A serine flanked by an aspartate and a methionine is the most distinctive residue of the site considered here. The target is a bacterial acyl carrier protein, a family in which this serine normally bears the phosphopantetheine arm, and the binder is an antibody Fv. All structures and effects described are computed predictions, and none has been confirmed by experiment.

The target sequence is: MTPEAIRAAVLSILGGIAPEVDLAAIRPDADLRDALDIDSMDFLRFVVRLDERLGVSVPEKDYARVRTLASCIAYLSERGASERGPPRPG

The starting design is: VH: EVQLLESGGGLVQPGGSLRLSCAASGFTSSALLSSWVRQAPGKGLEWVSSIRVVGGSTYYADSVKGRFTISRDNSKNTLYLQMNSLRAEDTAVYYCARYEYDRYTGKLTFEVWGQGTTVTVSS VL: QAVLTQPASLSASPGASASLTCTLRSGFRVGKFSIYWYQQKPGSPPQYLLRYSKDSNKQQGSGVPSRFSGSKDASANAGILLISGLQSEDEADYYCMIVDKYQQVFGGGTKLTVL

Here is the predicted structure of the unmutated complex.
Amino acid sequence: MTPEAIRAAVLSILGGIAPEVDLAAIRPDADLRDALDIDSMDFLRFVVRLDERLGVSVPEKDYARVRTLASCIAYLSERGASERGPPRPG
Amino acid sequence: EVQLLESGGGLVQPGGSLRLSCAASGFTSSALLSSWVRQAPGKGLEWVSSIRVVGGSTYYADSVKGRFTISRDNSKNTLYLQMNSLRAEDTAVYYCARYEYDRYTGKLTFEVWGQGTTVTVSS
Amino acid sequence: QAVLTQPASLSASPGASASLTCTLRSGFRVGKFSIYWYQQKPGSPPQYLLRYSKDSNKQQGSGVPSRFSGSKDASANAGILLISGLQSEDEADYYCMIVDKYQQVFGGGTKLTVL
Repeated sequence: MTPEAIRAAVLSILGGIAPEVDLAAIRPDADLRDALDIDSMDFLRFVVRLDERLGVSVPEKDYARVRTLASCIAYLSERGASERGPPRPG
Repeated sequence: EVQLLESGGGLVQPGGSLRLSCAASGFTSSALLSSWVRQAPGKGLEWVSSIRVVGGSTYYADSVKGRFTISRDNSKNTLYLQMNSLRAEDTAVYYCARYEYDRYTGKLTFEVWGQGTTVTVSS
Repeated sequence: QAVLTQPASLSASPGASASLTCTLRSGFRVGKFSIYWYQQKPGSPPQYLLRYSKDSNKQQGSGVPSRFSGSKDASANAGILLISGLQSEDEADYYCMIVDKYQQVFGGGTKLTVL
């Protein structure tokens, strides 16, 4: 995926977690937890959604690398992120 | 809806071992975290251990580190707690819990708790 | 010192409101945590009630009546569970919880008596 496509996917995931935040106003270097005012469980949900939607499993040792929008896009590009379809309904 | 059923509890001597299981059934949206939480007789809730569904990172309370091991078998949709070197203070009802979200909307949907399984550590 | 402190007991009349507090230890700021609330009746597992971080970031548990609500008192460094229109079935133990560094921390619980 291009960095632009990765950015769009990441923002889509964040919009599902923090729907009331102006996602266009997020500075690329801002800490996502602070910028979105989300807790550690919401951050864990973010990481899980990255795996489900983009096929990148983020180990805990790498959480610091996905804390900003810019670093997250770089990390996902480096790991070969690819768009995946939504999971099937049960 | 998700249903959780714990098993593997029983009476065991100090220093013994038990393995608890938590089988999940029914429709699941997606899990974030699977946890064990215990409650000693007449006492409050105490978190024991958690495992992330994705990536498999594990977390333990200091009181159980080195003695207990949490694991999952994704093919059986089952959570385990291996308990070694059991002590009297481990006597409790053990609950498993899952933190769920809707895969389509991404919204957190519910927490699910099992009915519990009783572990008694006594001479 | 406990991370979360709850009063051991609270009594209130049917139809009244009860305000259950969950005070964070110095060094923890209530504004940085979601507060999770659970109800437990004797012989039953805990039941998830709700989570509150702020008015724009909260969640009611499935089937939990709207008379249960969460809030925070920043000056007291506390999460609050408000139960309005108290009913006899609300008599239970109530626990708060936060997640700190991916570890769950429970309060000691409050026994609510409805008399």

Binder residues take the prefix H: or L: for the heavy or light chain, while target residues have none. Numbering runs sequentially along each chain and follows no antibody scheme. At the outset, the heavy-chain loops lie mainly over the helical stretch from M41 to E52, and the light chain meets S40 and an acidic patch that includes E20, D37 and D39. The starting design serves as the first working design.

In this binder, K to S at position L:54, in CDR-L2, is predicted to boost binding. The lysine forms a salt bridge with D37, whereas the serine makes no lasting contact. Elsewhere some contacts lapse, but new hydrogen bonds join H:Y101 to R49 and the backbone of L:Y102 to S40. The benefit may therefore lie in how the wider interface settles, since the local contacts do not explain it. The replacement is carried forward.

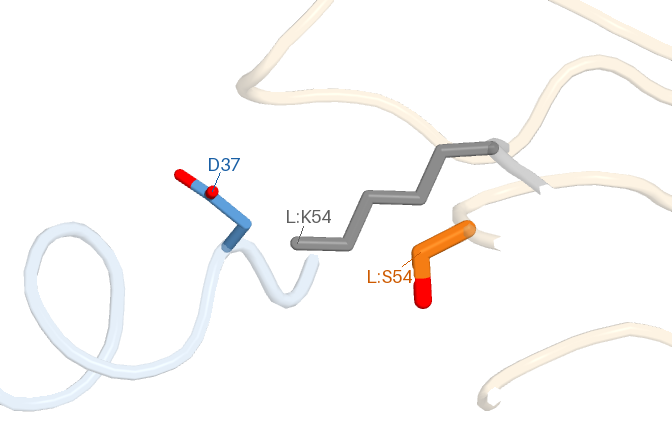
K to S at position L:54 beside D37, with the old side chain in gray, the new one in orange and the target in blue. Each close-up shows one of several predicted models, with close polar atoms joined by dashes; the text goes by what most predictions agree on, which may be fewer bonds.

The predicted affinity conferred by Y to N at position L:102, in CDR-L3, trails that of the working design. Tyrosine rests against S40 and Y63 and bonds to S40 through its backbone, while asparagine only grazes S40 and E60. Nearby, L:V99 loses its contact with M41. The aromatic ring probably fills a space that the short amide cannot, and tyrosine is retained.

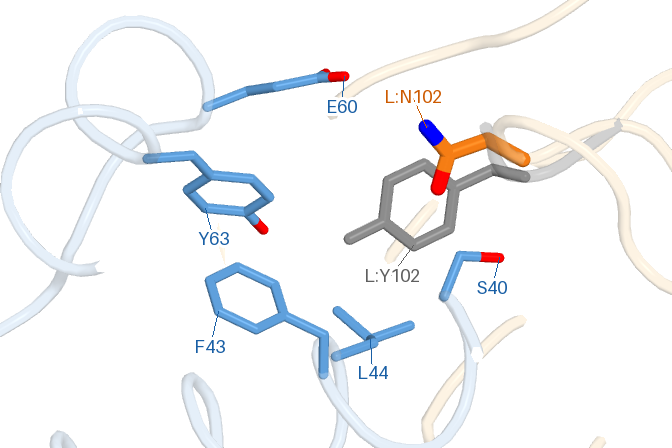
Y to N at position L:102, with target residues S40, E60 and Y63.

The variant with L to V at position H:32, in CDR-H1, is modelled as a weaker binder than the working design. Leucine lies across M41, L44, R45 and V48, a largely nonpolar helical face. The valine variant cannot be placed on the target with confidence, so its contacts are unknown, although a shorter, β-branched side chain plausibly fails to span this face. Leucine stays.

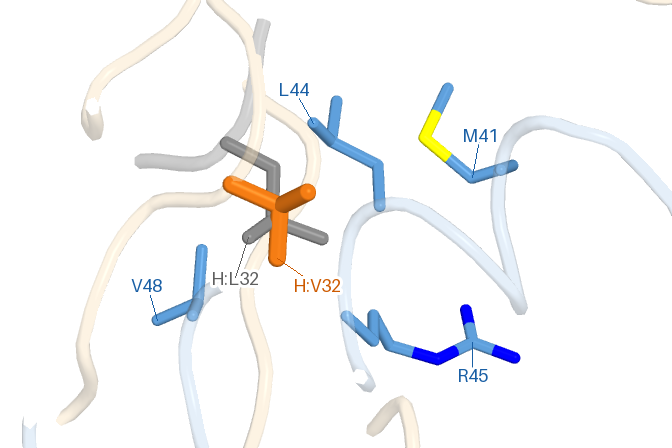
L to V at position H:32, with target residues M41, L44, R45 and V48.

With R to L at position H:52 in place, the target is expected to be engaged better than by the working design. In this CDR-H2 position, arginine touches L44, pairs with E60 and hydrogen-bonds to Y63. Leucine keeps only the L44 contact, while H:S57 comes to rest against E60. A nonpolar side chain may suit the surroundings of L44 better than a charge that must shed water to sit there. Leucine enters the working design.

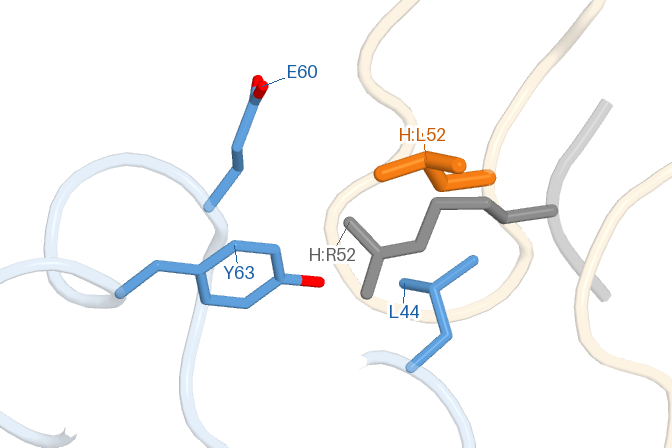
R to L at position H:52, with target residues L44, E60 and Y63.

The next variant has Y to F at position H:99, in CDR-H3, and its predicted affinity is maintained. Both rings lie against M41, which suggests that the aromatic surface makes the contact and the hydroxyl adds little. The working design keeps tyrosine.

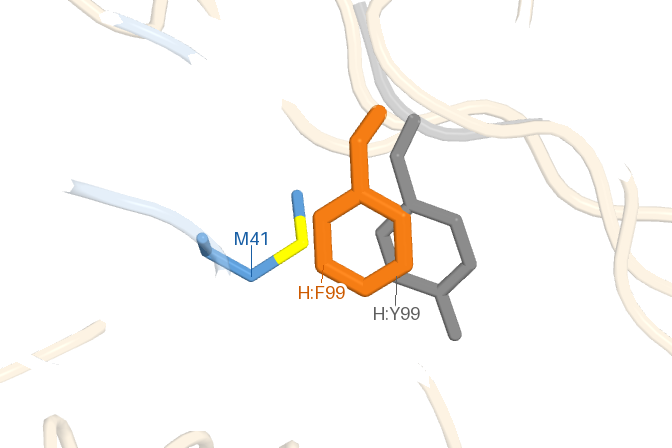
Y to F at position H:99, with target residue M41.

In this binder, S to K at position L:53, in CDR-L2, strengthens computed binding. Serine has no stable partner, but lysine forms a salt bridge with E20 and a hydrogen bond to the backbone of D37. Its neighbours adjust: L:R29 takes over from L:K32 in pairing with D37, L:F33 meets D39, and L:S56 releases E20. A long, positive side chain appears well matched to these acidic loops, and the lysine is adopted.

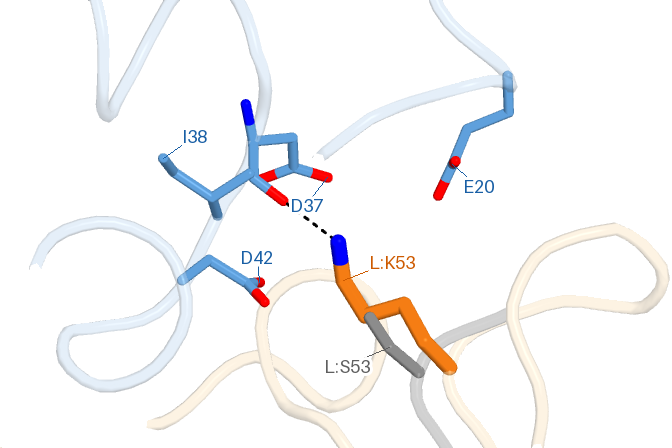
S to K at position L:53, with target residues E20, D37, I38 and D42.

The modelled affinity conferred by S to Y at position L:54 roughly equals that of the working design. By this stage the serine hydrogen-bonds to E20, whereas tyrosine leans on E20 and bonds to D37. One polar contact seems to substitute for another, and added contacts elsewhere bring no clear advantage. Serine remains.

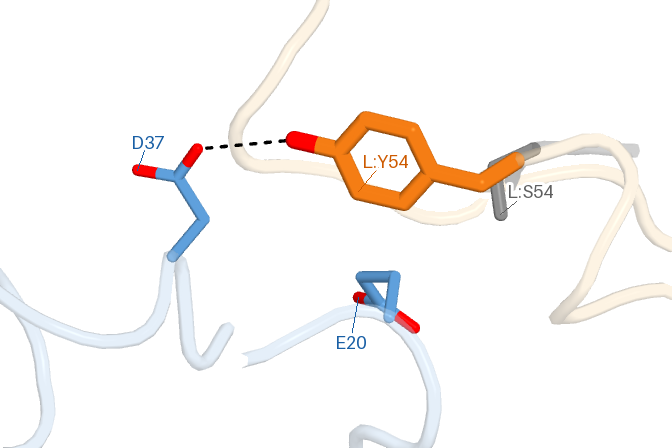
S to Y at position L:54, with target residues E20 and D37.

Set against the working design, the variant with K to R at position L:32, in CDR-L1, is a stronger predicted binder. Lysine lies along I38 and D39, sharing a main-chain hydrogen bond with the latter. Arginine lies along D37 and I38, bonds to the I38 backbone and reaches D34 to form a salt bridge. As the charge is unchanged, the reach and geometry of the guanidinium group are the likely advantage. In the heavy chain, H:R103 also pairs with E52 and H:L108 meets R45. Arginine is carried forward.

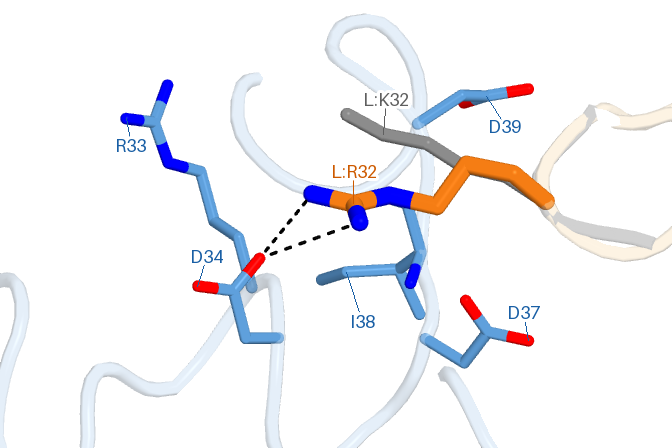
K to R at position L:32, with target residues D34, D37, I38 and D39.

With L to E at position H:52, the target is predicted to be engaged less well than by the working design. Leucine now contacts both L44 and V48. Glutamate keeps L44 and hydrogen-bonds to Y63, but gives up V48. Side chains of either charge have thus fared worse than leucine despite bonding to Y63, which points to a preference for nonpolar character. Leucine is kept.

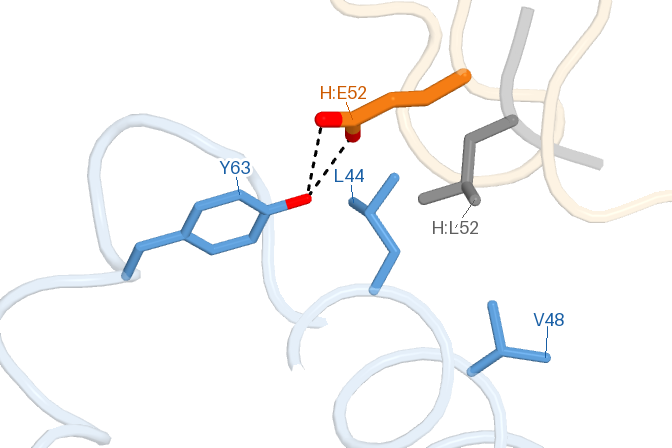
L to E at position H:52, with target residues L44, V48 and Y63.

Further along CDR-H2 comes V to N at position H:54, with expected affinity about the same. Valine sits against V48 and D51, and asparagine exchanges this packing for a hydrogen bond to the backbone of V58. The two arrangements appear to be of similar worth, and valine stays.

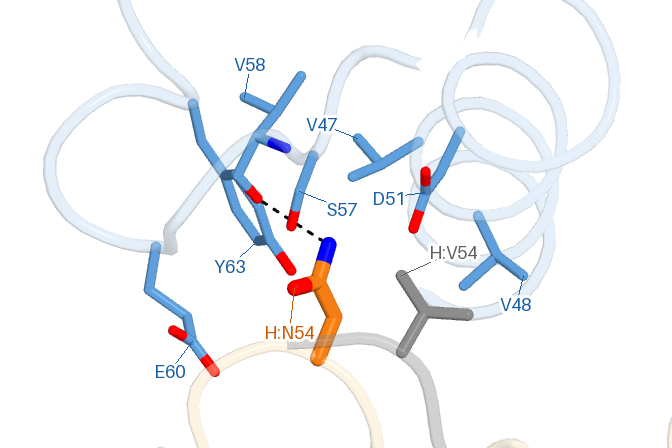
V to N at position H:54, with target residues V48, D51 and V58.

In this binder, D to Y at position L:100, in CDR-L3, does not appreciably alter predicted binding. Either residue merely brushes S40, which probably explains why so large a change in size and charge is tolerated. The replacement is not taken up.

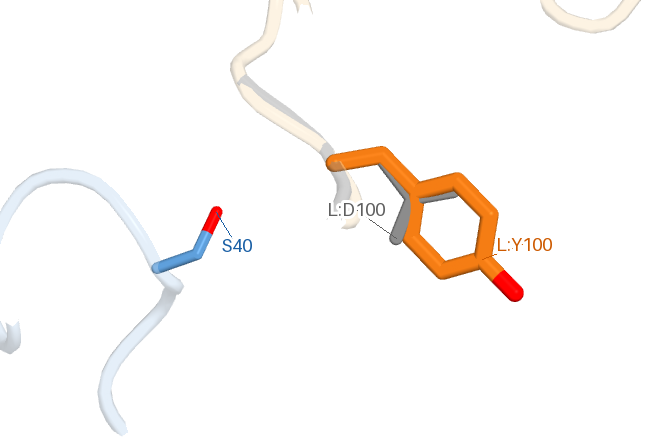
D to Y at position L:100, with target residue S40.

The computed affinity conferred by V to R at position H:54 is on a par with that of the working design. Arginine preserves the contact that valine makes with V48 and forms salt bridges with D51 and E52. These ion pairs may only repay the cost of desolvating and ordering a flexible side chain. Valine is retained.

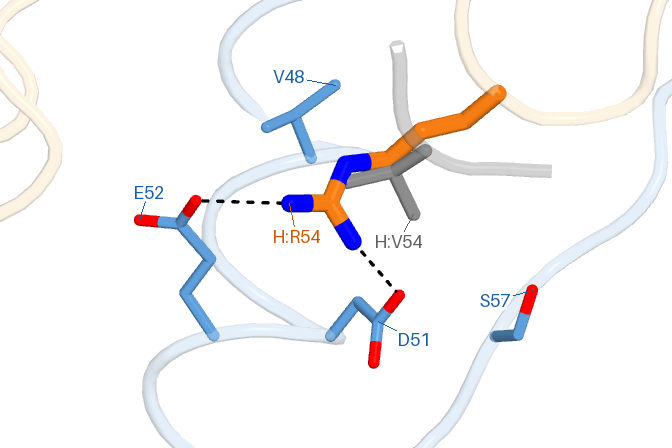
V to R at position H:54, with target residues V48, D51 and E52.

The variant with R to L at position L:32, compared with the working design, is predicted to be a weaker binder. Leucine still lies against D37 and I38, but it cannot reproduce the salt bridge to D34 or the bond to the I38 backbone. The pairing of L:K53 with E20 is also lost. Packing alone seems insufficient on this acidic surface, and arginine remains.

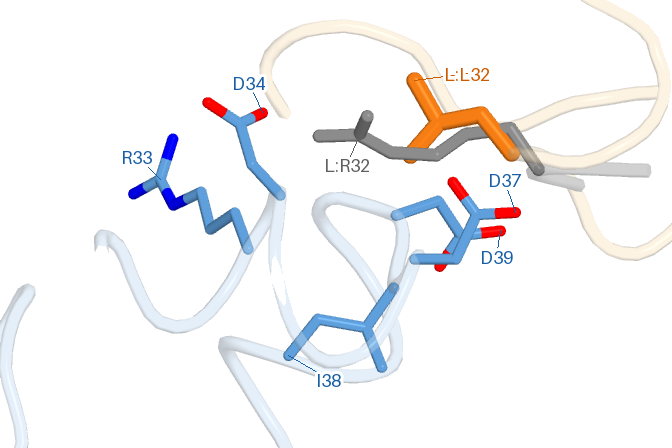
R to L at position L:32, with target residues D34, D37 and I38.

With T to V at position H:105, in CDR-H3, the modelled binder engages the target about as well as the working design does. Threonine makes only glancing contact with R49, and valine has no persistent partner. Other heavy-chain contacts shift, with gains at M41, L44 and V47 apparently offsetting losses at R45, V48 and R49. Threonine is kept.

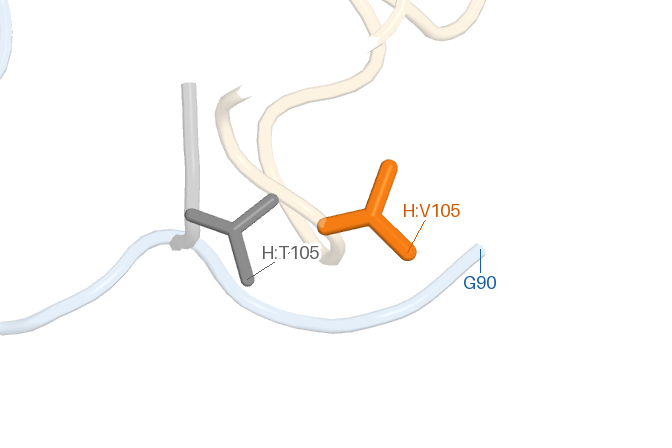
T to V at position H:105, with target residue G90.

For V to I at position H:54, predicted affinity is maintained. Isoleucine touches V48 and D51 as valine does, and extends to S57 of the target. Together with the asparagine and arginine variants, this suggests a permissive position where extra contact counts for little. The working design is unchanged.

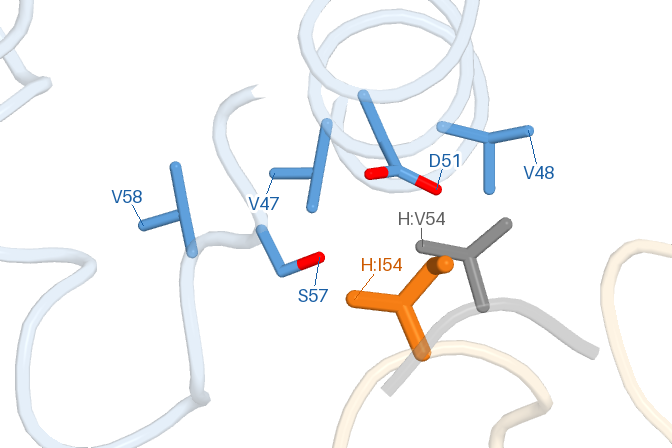
V to I at position H:54, with target residues V48, D51 and S57.

In this binder, R to S at position L:32 is expected to reduce binding. Serine hydrogen-bonds to D37 and restores the main-chain bond with D39, but loses the contacts with D34 and I38. Of the residues tried here, only arginine forms a salt bridge with D34, making that interaction a plausible source of its advantage. Arginine is retained.

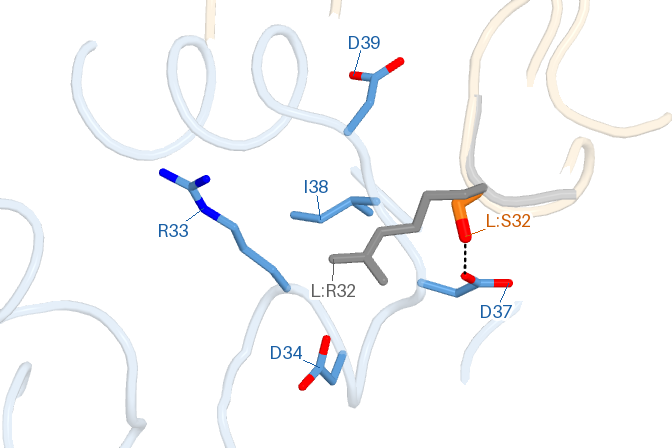
R to S at position L:32, with target residues D34, D37, I38 and D39.

The best design overall combines K to S at position L:54, R to L at position H:52, S to K at position L:53 and K to R at position L:32. It is predicted to bind far better than the starting design, and its interface is modelled with confidence.

Its sequence is: VH: EVQLLESGGGLVQPGGSLRLSCAASGFTSSALLSSWVRQAPGKGLEWVSSILVVGGSTYYADSVKGRFTISRDNSKNTLYLQMNSLRAEDTAVYYCARYEYDRYTGKLTFEVWGQGTTVTVSS VL: QAVLTQPASLSASPGASASLTCTLRSGFRVGRFSIYWYQQKPGSPPQYLLRYKSDSNKQQGSGVPSRFSGSKDASANAGILLISGLQSEDEADYYCMIVDKYQQVFGGGTKLTVL

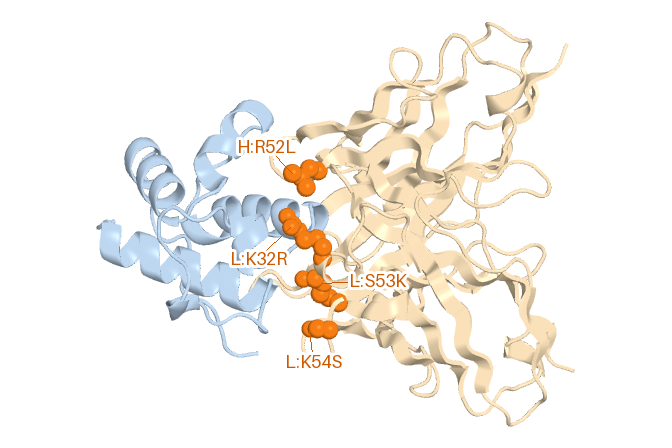
The whole final complex, with the target in pale blue, the binder in pale orange and side chains that differ from the start as orange spheres.

The predictions favor a binder that offers different chemistry to two parts of this target. The helical face bearing M41, L44 and V48 is best met by nonpolar side chains of adequate size, with leucine at H:32 and H:52 and tyrosine at L:102, which in the final complex contacts S40, F43, L44 and Y63. Either tyrosine or phenylalanine serves at H:99. The acidic patch calls for long, positive side chains, with arginine at L:32 reaching D34, lysine at L:53 reaching E20, and L:R29 pairing with D37. Placement appears to matter as much as charge, since neutral serine is preferred to lysine at L:54, where tyrosine is also accepted.

The predictions argue against shortening H:L32, exchanging L:Y102 for a small polar residue, placing a charge at H:52, or substituting a neutral residue for L:R32. Positions H:54, H:105 and L:100 tolerate the replacements tried, and the variants at H:54 show that an added hydrogen bond or salt bridge need not raise predicted affinity.